Scientist: The target is a RidA family protein from Microbacterium: MDIDIIAPDHESPEEGSFSPAMRAGGWVFTSGQVGERTNGTVPESFPDEVELALDNLESVLAAAGSDLAHVMRIEVILADMSDFAAMNEVYRKRMSAPRPARYTHGSALAPGYRVEFVATAVVVD

The starting nanobody, numbered sequentially along its chain, is: DVQLQASGGGSVQAGGSLRLSCVASQNIDDFRIMGWYRQVPGSQRERVALITNKYTVYAGSVEGRFTISRDNAKNSIYLQMNNLKPEDSAVYYCRATGDGEYWGQGTQVTVSS

The two are predicted to dock like this:
């Protein structure tokens, strides 16, 4: 079984603590995707942070030969569970029905982030 | 309405080069994923190259020979195609994904032996 490593341009796979995604046997596994801009900043509004986290997830999925419509399982981590409804509002607009199996929980995230998405997807034929 | 205009196709002998251009009618910062696809009659469109803010991805058959790039100031993406082979002959389409999916009209590339 061939294993493909997905890495950002100009980054060595050996130098990072993790790969943004791994692909094997028609399956794609992403790392946690957060709502940060290329310069490392996070949007002020929480809904915009959710949008950007999904944008970053979509980009890594595309690099791996998948897309949001082919996500099978998604984990959502919220820094504060009181944000569930606001996250879900953006999520429902961005994720087309039928939506993936989902698990949502609260946990501390790296400083500055309020949402993180982890996805398991299949490669698009 | 978003419009993508592809150009730069033509005829070239094997080993030659072509540069395809795709100009968008709006700021390409609005598109999360842009790329090039190609189609030979009787076949499905095949992904050639994609570009995002962090990633470029190439089909195995073109890696090392083709380069996708982006120029935000000109609202354009490009496909530099070097060392062209007869099997690269196809209609090439640009694609952009943002608030929707958009396709350009194709540009024909013909590579002769």
């Amino acid at each position: 079984m061939d294993i493909d490593i997905i890495a950002p341009d100009h980054e060595s796979p050996e130098e990072g603590s993790f790969s943004p995604a791994m692909r094997a046997g028609g399956w794609v596994f992403t790392s946690g995707q957060v709502g940060e801009r290329t310069n490392g900043t996070v949007p002020e509004s929480f809904p915009d942070e959710v949008e950007l986290a999904l944008d970053n997830l979509e980009s890594v999925l595309a690099a791996a030969g998948s897309d949001l419509a082919h996500v099978m399982r998604i984990e959502v981590i919220l820094a504060d569970m009181s944000d569930f409804a606001a996250m879900n509002e953006v999520y429902r607009k961005r994720m087309s029905a039928p939506r993936p199996a989902r698990y949502t929980h609260g946990s501390a995230l790296a400083p500055g982030y309020r949402v993180e998405f982890v996805a398991t997807a299949v490669v698009v034929d | 309405d978003v419009q993508l205009q592809a150009s730069g196709g033509g005829s070239v002998q094997a080993g030659g080069s072509l540069r395809l251009s795709c100009v968008a009618s709006q700021n390409i910062d609005d598109f999360r994923i842009m790329g090039w696809y190609r189609q030979v009659p009787g076949s499905q469109r095949e992904r050639v190259a994609l570009i995002t803010n962090k990633y470029t991805v190439y089909a195995g058959s073109v890696e090392g020979r083709f380069t996708i790039s982006r120029d935000n100031a000109k609202n354009s993406i490009y496909l530099q195609m070097n060392n062209l082979k007869p099997e690269d002959s196809a209609v090439y389409y640009c694609r952009a994904t943002g608030d929707g999916e958009y396709w350009g009209q194709g540009t024909q590339v013909t590579v002769s032996s």

Colleague: All the structures and binding outcomes here are computational estimates, and none has been measured.

Scientist: The first step is Y55W, in the binder's CDR2. How does it fare?

Colleague: It scores below the starting design, which remains our template, meaning the best design so far. Tryptophan keeps an aromatic side chain but adds bulk and drops the hydroxyl. Neither version has a reliably predicted position on the target, so no particular contact can be blamed.

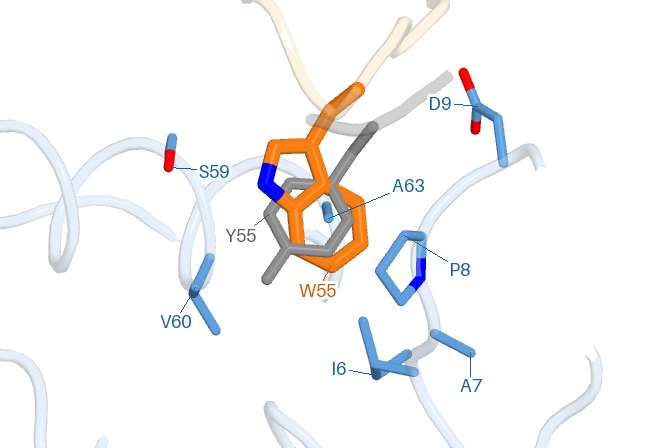
Y55W is shown near target I6, A7, P8, D9, S59, V60 and A63, with the old side chain gray, the new one orange and target residues blue. The close-ups each come from a single predicted structure, whose polar contacts are dashed; the description keeps to bonds found in a majority of the models.

Scientist: What about I33V, in CDR1?

Colleague: That substitution is predicted to be harmful. Valine is branched like isoleucine but one carbon smaller, so it offers less nonpolar surface. Whether that is the cause is unclear, because the docking is uncertain before and after.

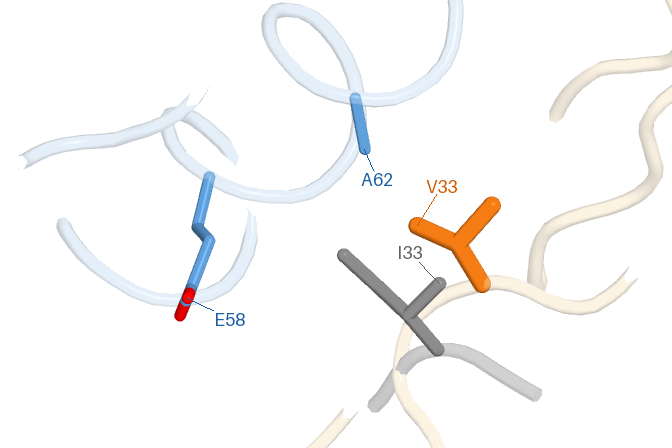
I33V is shown with target E58 and A62.

Scientist: And Y55H?

Colleague: It is expected to be a weaker binder than the template. Histidine supplies a smaller, more polar ring, and the complex stays poorly defined. As with tryptophan, having a ring is evidently not enough to match tyrosine.

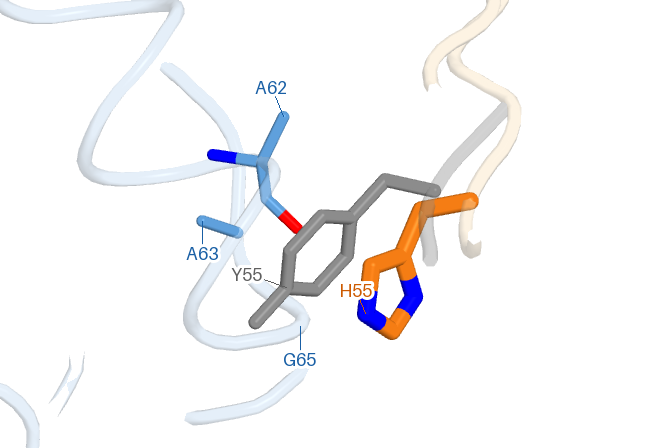
Y55H is shown with target A62, A63 and G65, the old binder laid onto the new pose.

Scientist: What does Y55K do?

Colleague: Lysine scores below tyrosine. It trades a flat ring for a flexible, positively charged chain, but without a dependable binding geometry I can't separate the effects of shape and charge.

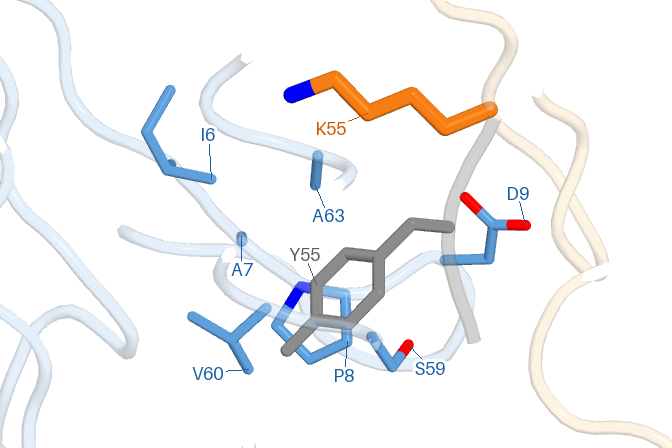
Y55K is shown with target I6, A7, P8, D9, S59, V60 and A63.

Scientist: How does Y55S compare?

Colleague: The prediction is that it is harmful. Serine keeps a hydroxyl and gives up the ring, which suggests that a hydroxyl close to the backbone cannot do tyrosine's job. The binder's placement remains uncertain.

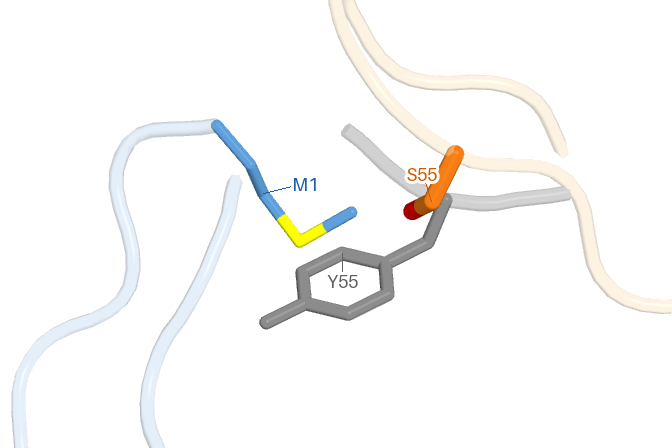
Y55S is shown with target M1, the old binder laid onto the new pose.

Scientist: Next door in CDR2, what happens with T56D?

Colleague: It is predicted to be harmless, scoring about level with the template, and we keep threonine. Aspartate adds a negative charge, but neither version settles on the target, so this says little about what a well-formed interface would tolerate.

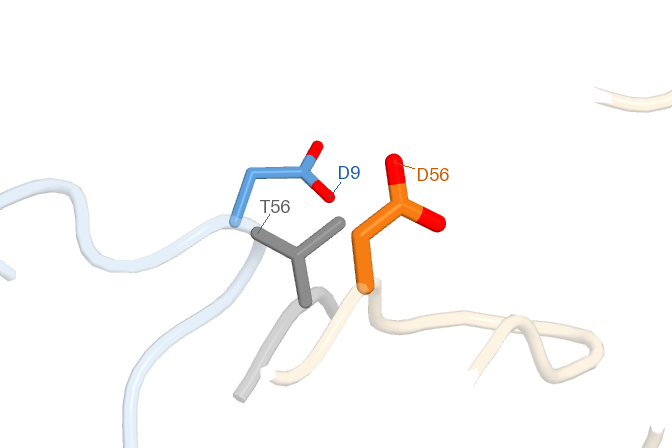
T56D is shown with target D9.

Scientist: What comes of Y55L?

Colleague: We expect a weaker binder. Leucine is hydrophobic but lacks the ring and the hydroxyl, and again there are no trustworthy contacts to compare. My inference is that tyrosine's particular combination of size, shape and polarity matters here.

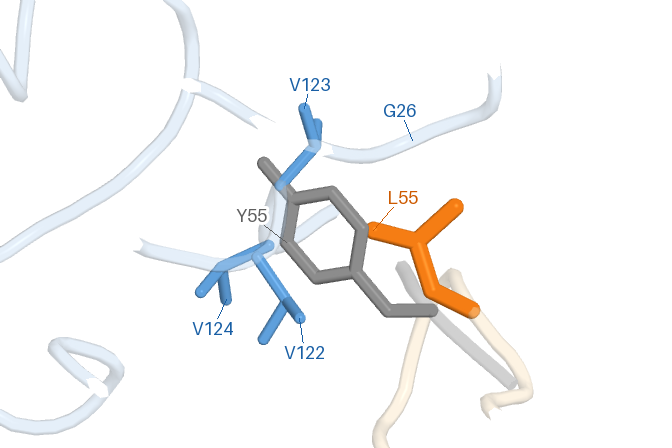
Y55L is shown with target G26, V122, V123 and V124, the old binder laid onto the new pose.

Scientist: Over in CDR3, what is the result of E101D?

Colleague: It scores above the starting design and becomes the template. Aspartate keeps the negative charge on a shorter side chain. The binder's placement can now be interpreted, yet D101 has no consistent contact with the target. An effect on the loop's shape is possible, but the contacts don't explain the gain.

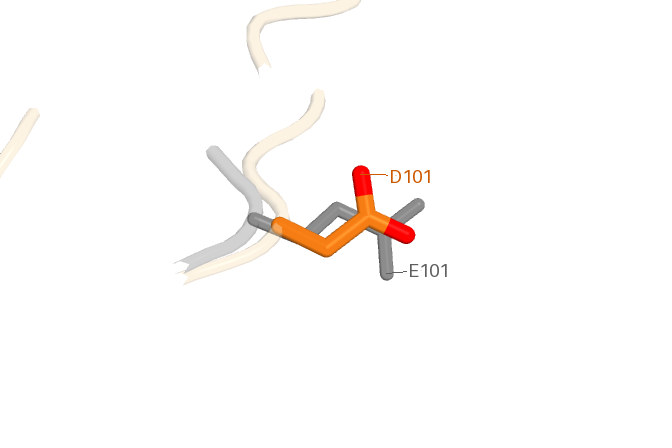
E101D is shown with no target residue close enough to be drawn.

Scientist: With D101 in place, how does T97I do, also in CDR3?

Colleague: It is predicted to be helpful, so the template now carries E101D+T97I. Both threonine and isoleucine only graze E58 on a target helix, which leaves the improvement unexplained by contacts. Replacing a hydroxyl with a larger nonpolar group might help the binder's own packing.

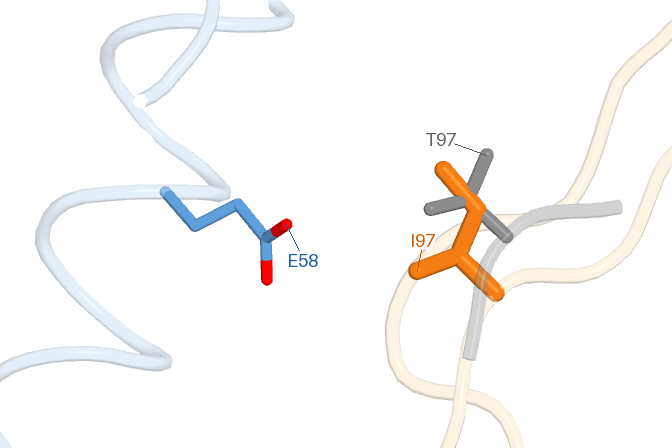
T97I is shown with target E58.

Scientist: And N53T, in CDR2?

Colleague: The score is about unchanged, and asparagine stays. It only brushes T38 in a target loop, whereas threonine rests against that residue. The closer contact brings no predicted benefit.

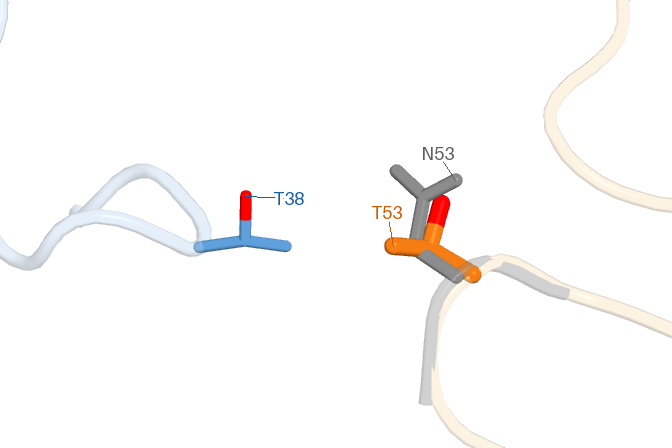
N53T is shown with target T38.

Scientist: What about its neighbor, with K54Q?

Colleague: That looks harmless in the predictions, though it earns no place in the template. Lysine and glutamine both make a backbone-to-backbone hydrogen bond with D9 in a target loop. Since the side chain takes no part in that bond, it plausibly can lose its charge at little cost.

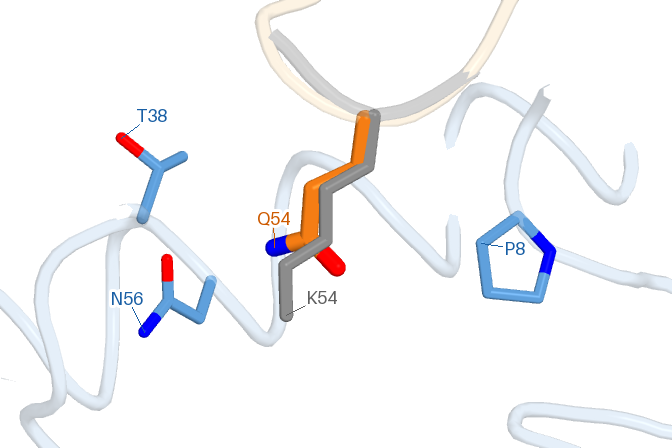
K54Q is shown with target P8, T38 and N56.

Scientist: How does N53R turn out?

Colleague: It scores below the template. Arginine lies against target T38, which asparagine only skims, but elsewhere the binder's framework R47 loses its hydrogen bond to the backbone of target A62. R47 also leaves the vicinity of target R23, which should ease repulsion between like charges. The lost bond may outweigh that relief, pointing to a shift in how the binder sits.

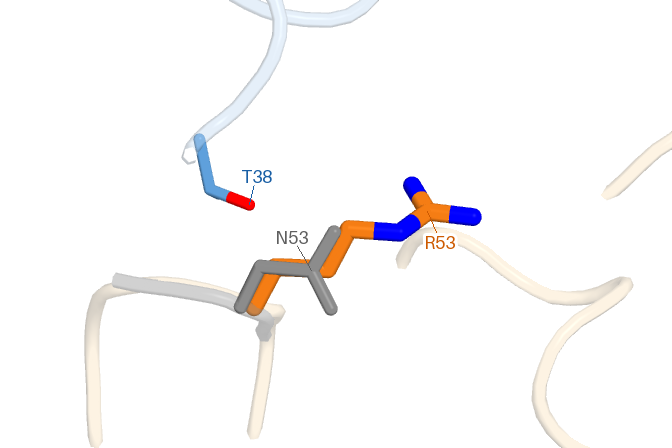
N53R is shown with target T38.

Scientist: In CDR1, what does R32H give?

Colleague: It is expected to be a much stronger binder, and it joins the template. Arginine lies against target D55 and E58 and forms salt bridges with them, but it also sits near the positive charge of target R94. Histidine keeps the packing against D55 and makes a hydrogen bond to E58.

Scientist: Why would giving up salt bridges help?

Colleague: Exposed salt bridges are often worth little, because water competes for the charged groups. Histidine is shorter and mostly neutral, so it probably keeps a useful polar contact while escaping the repulsion from R94.

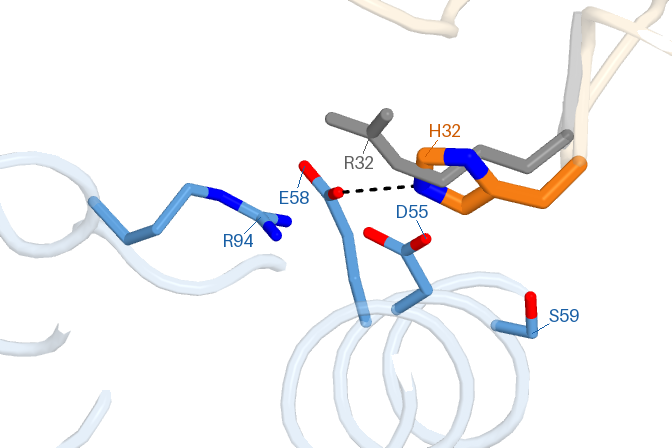
R32H is shown with target D55, E58, S59 and R94.

Scientist: On that template, what is the effect of V57L in CDR2?

Colleague: It is predicted to be very harmful. Valine sits snugly against target A63, while leucine makes only glancing contact with target A62, A63 and G65. The binder's H32 gains packing against target E58 and a hydrogen bond from its backbone to target S59, but framework R47 loses its bond to the A62 backbone. The longer side chain seems to fit poorly at this end of the helix and nudge the binder out of position.

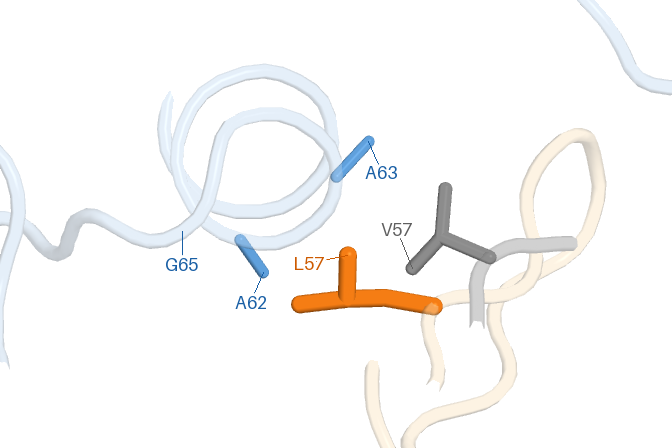
V57L is shown with target A62, A63 and G65.

Scientist: What does N53R do now that H32 is present?

Colleague: This time it scores about the same as the template, which keeps asparagine. Both residues now rest against target T38, and the binder's R47 bond is not lost. The earlier penalty therefore seems to depend on the surrounding design, and not on arginine being a poor partner for T38.

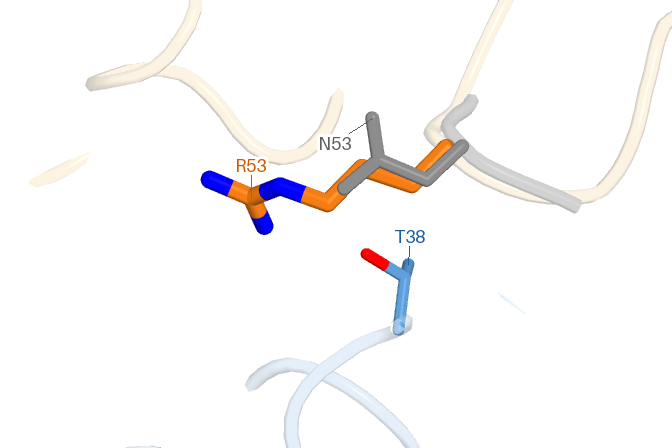
N53R is shown on the H32 template with target T38.

Scientist: And T56P?

Colleague: A far weaker binder is expected. The binder's T56 hydrogen bonds to target D9 through both its backbone and its side chain. Proline has neither a backbone NH nor a hydroxyl, and it restricts the loop's shape. With it, the complex can no longer be placed reliably, so lost bonds, a distorted loop or both could be responsible.

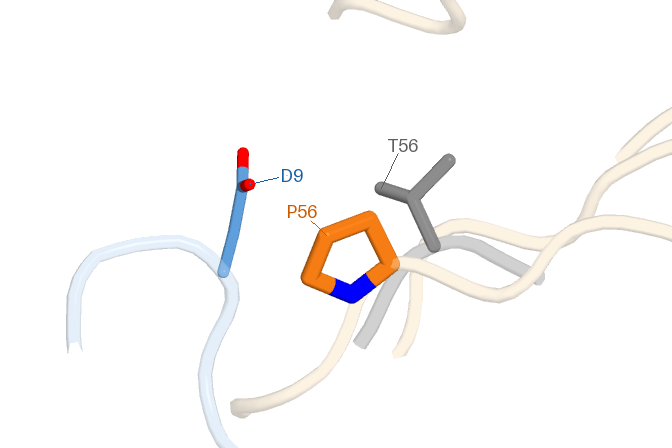
T56P is shown with target D9.

Scientist: How about V57T?

Colleague: It is predicted to be harmless, and valine stays. Threonine has nearly the same branched shape and still lies against target A63, although the binder's L50 loses its contact with target A62. Set beside leucine, this suggests that size and shape matter more here than being strictly nonpolar.

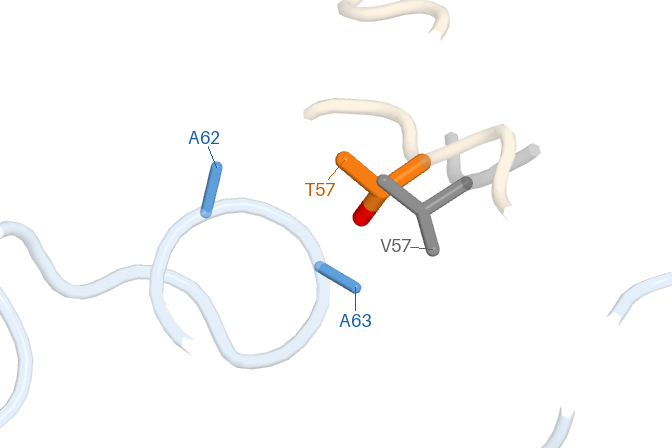
V57T is shown with target A62 and A63.

Scientist: Which design comes out best overall?

Colleague: The one carrying R32H+T97I+E101D. It scores far above the start and has a confidently predicted interface. Its sequence is: DVQLQASGGGSVQAGGSLRLSCVASQNIDDFHIMGWYRQVPGSQRERVALITNKYTVYAGSVEGRFTISRDNAKNSIYLQMNNLKPEDSAVYYCRAIGDGDYWGQGTQVTVSS

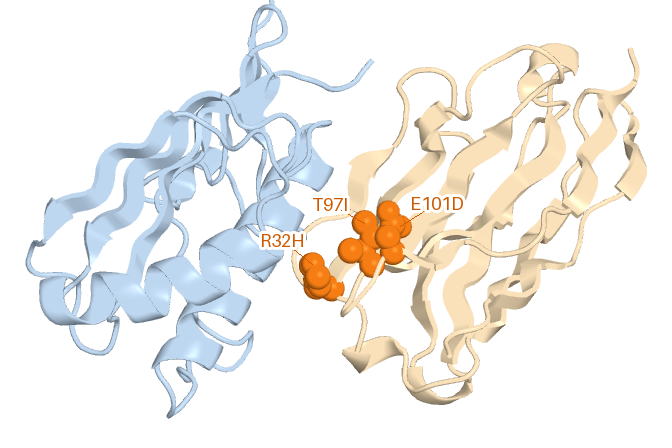
The whole final complex is shown with the target pale blue, the binder pale orange and the side chains that differ from the start as orange spheres.

Scientist: So what does this target want from a binder?

Colleague: The predictions favor an interface led by CDR2 and CDR1, against the target's helix from D55 to A63 and its stretch from I6 to D9. The binder's Y55 is central, lying against target I6, A7, P8, P20, S59, V60 and A63. Every replacement tried there scores lower, as does shortening the binder's I33, which meets target E58 and S59. Those comparisons come from uncertain complexes, but they favor keeping tyrosine and isoleucine.

At binder position 32, the predictions prefer histidine, a compact hydrogen-bonding partner for target E58, over a long positive side chain near target R94. Position 57 suits a small branched residue, valine or threonine, against target A63. The binder's K54 backbone and T56 hold target D9, while its R47 and L50 engage target A62 and its T52 rests against target S59. Positions 53 and 54 appear more tolerant, and I97 and D101 are favored for reasons the contacts don't reveal.

The predictions argue against proline at binder position 56, leucine at 57, and probably any substitution that pulls the binder's R47 away from the backbone of target A62.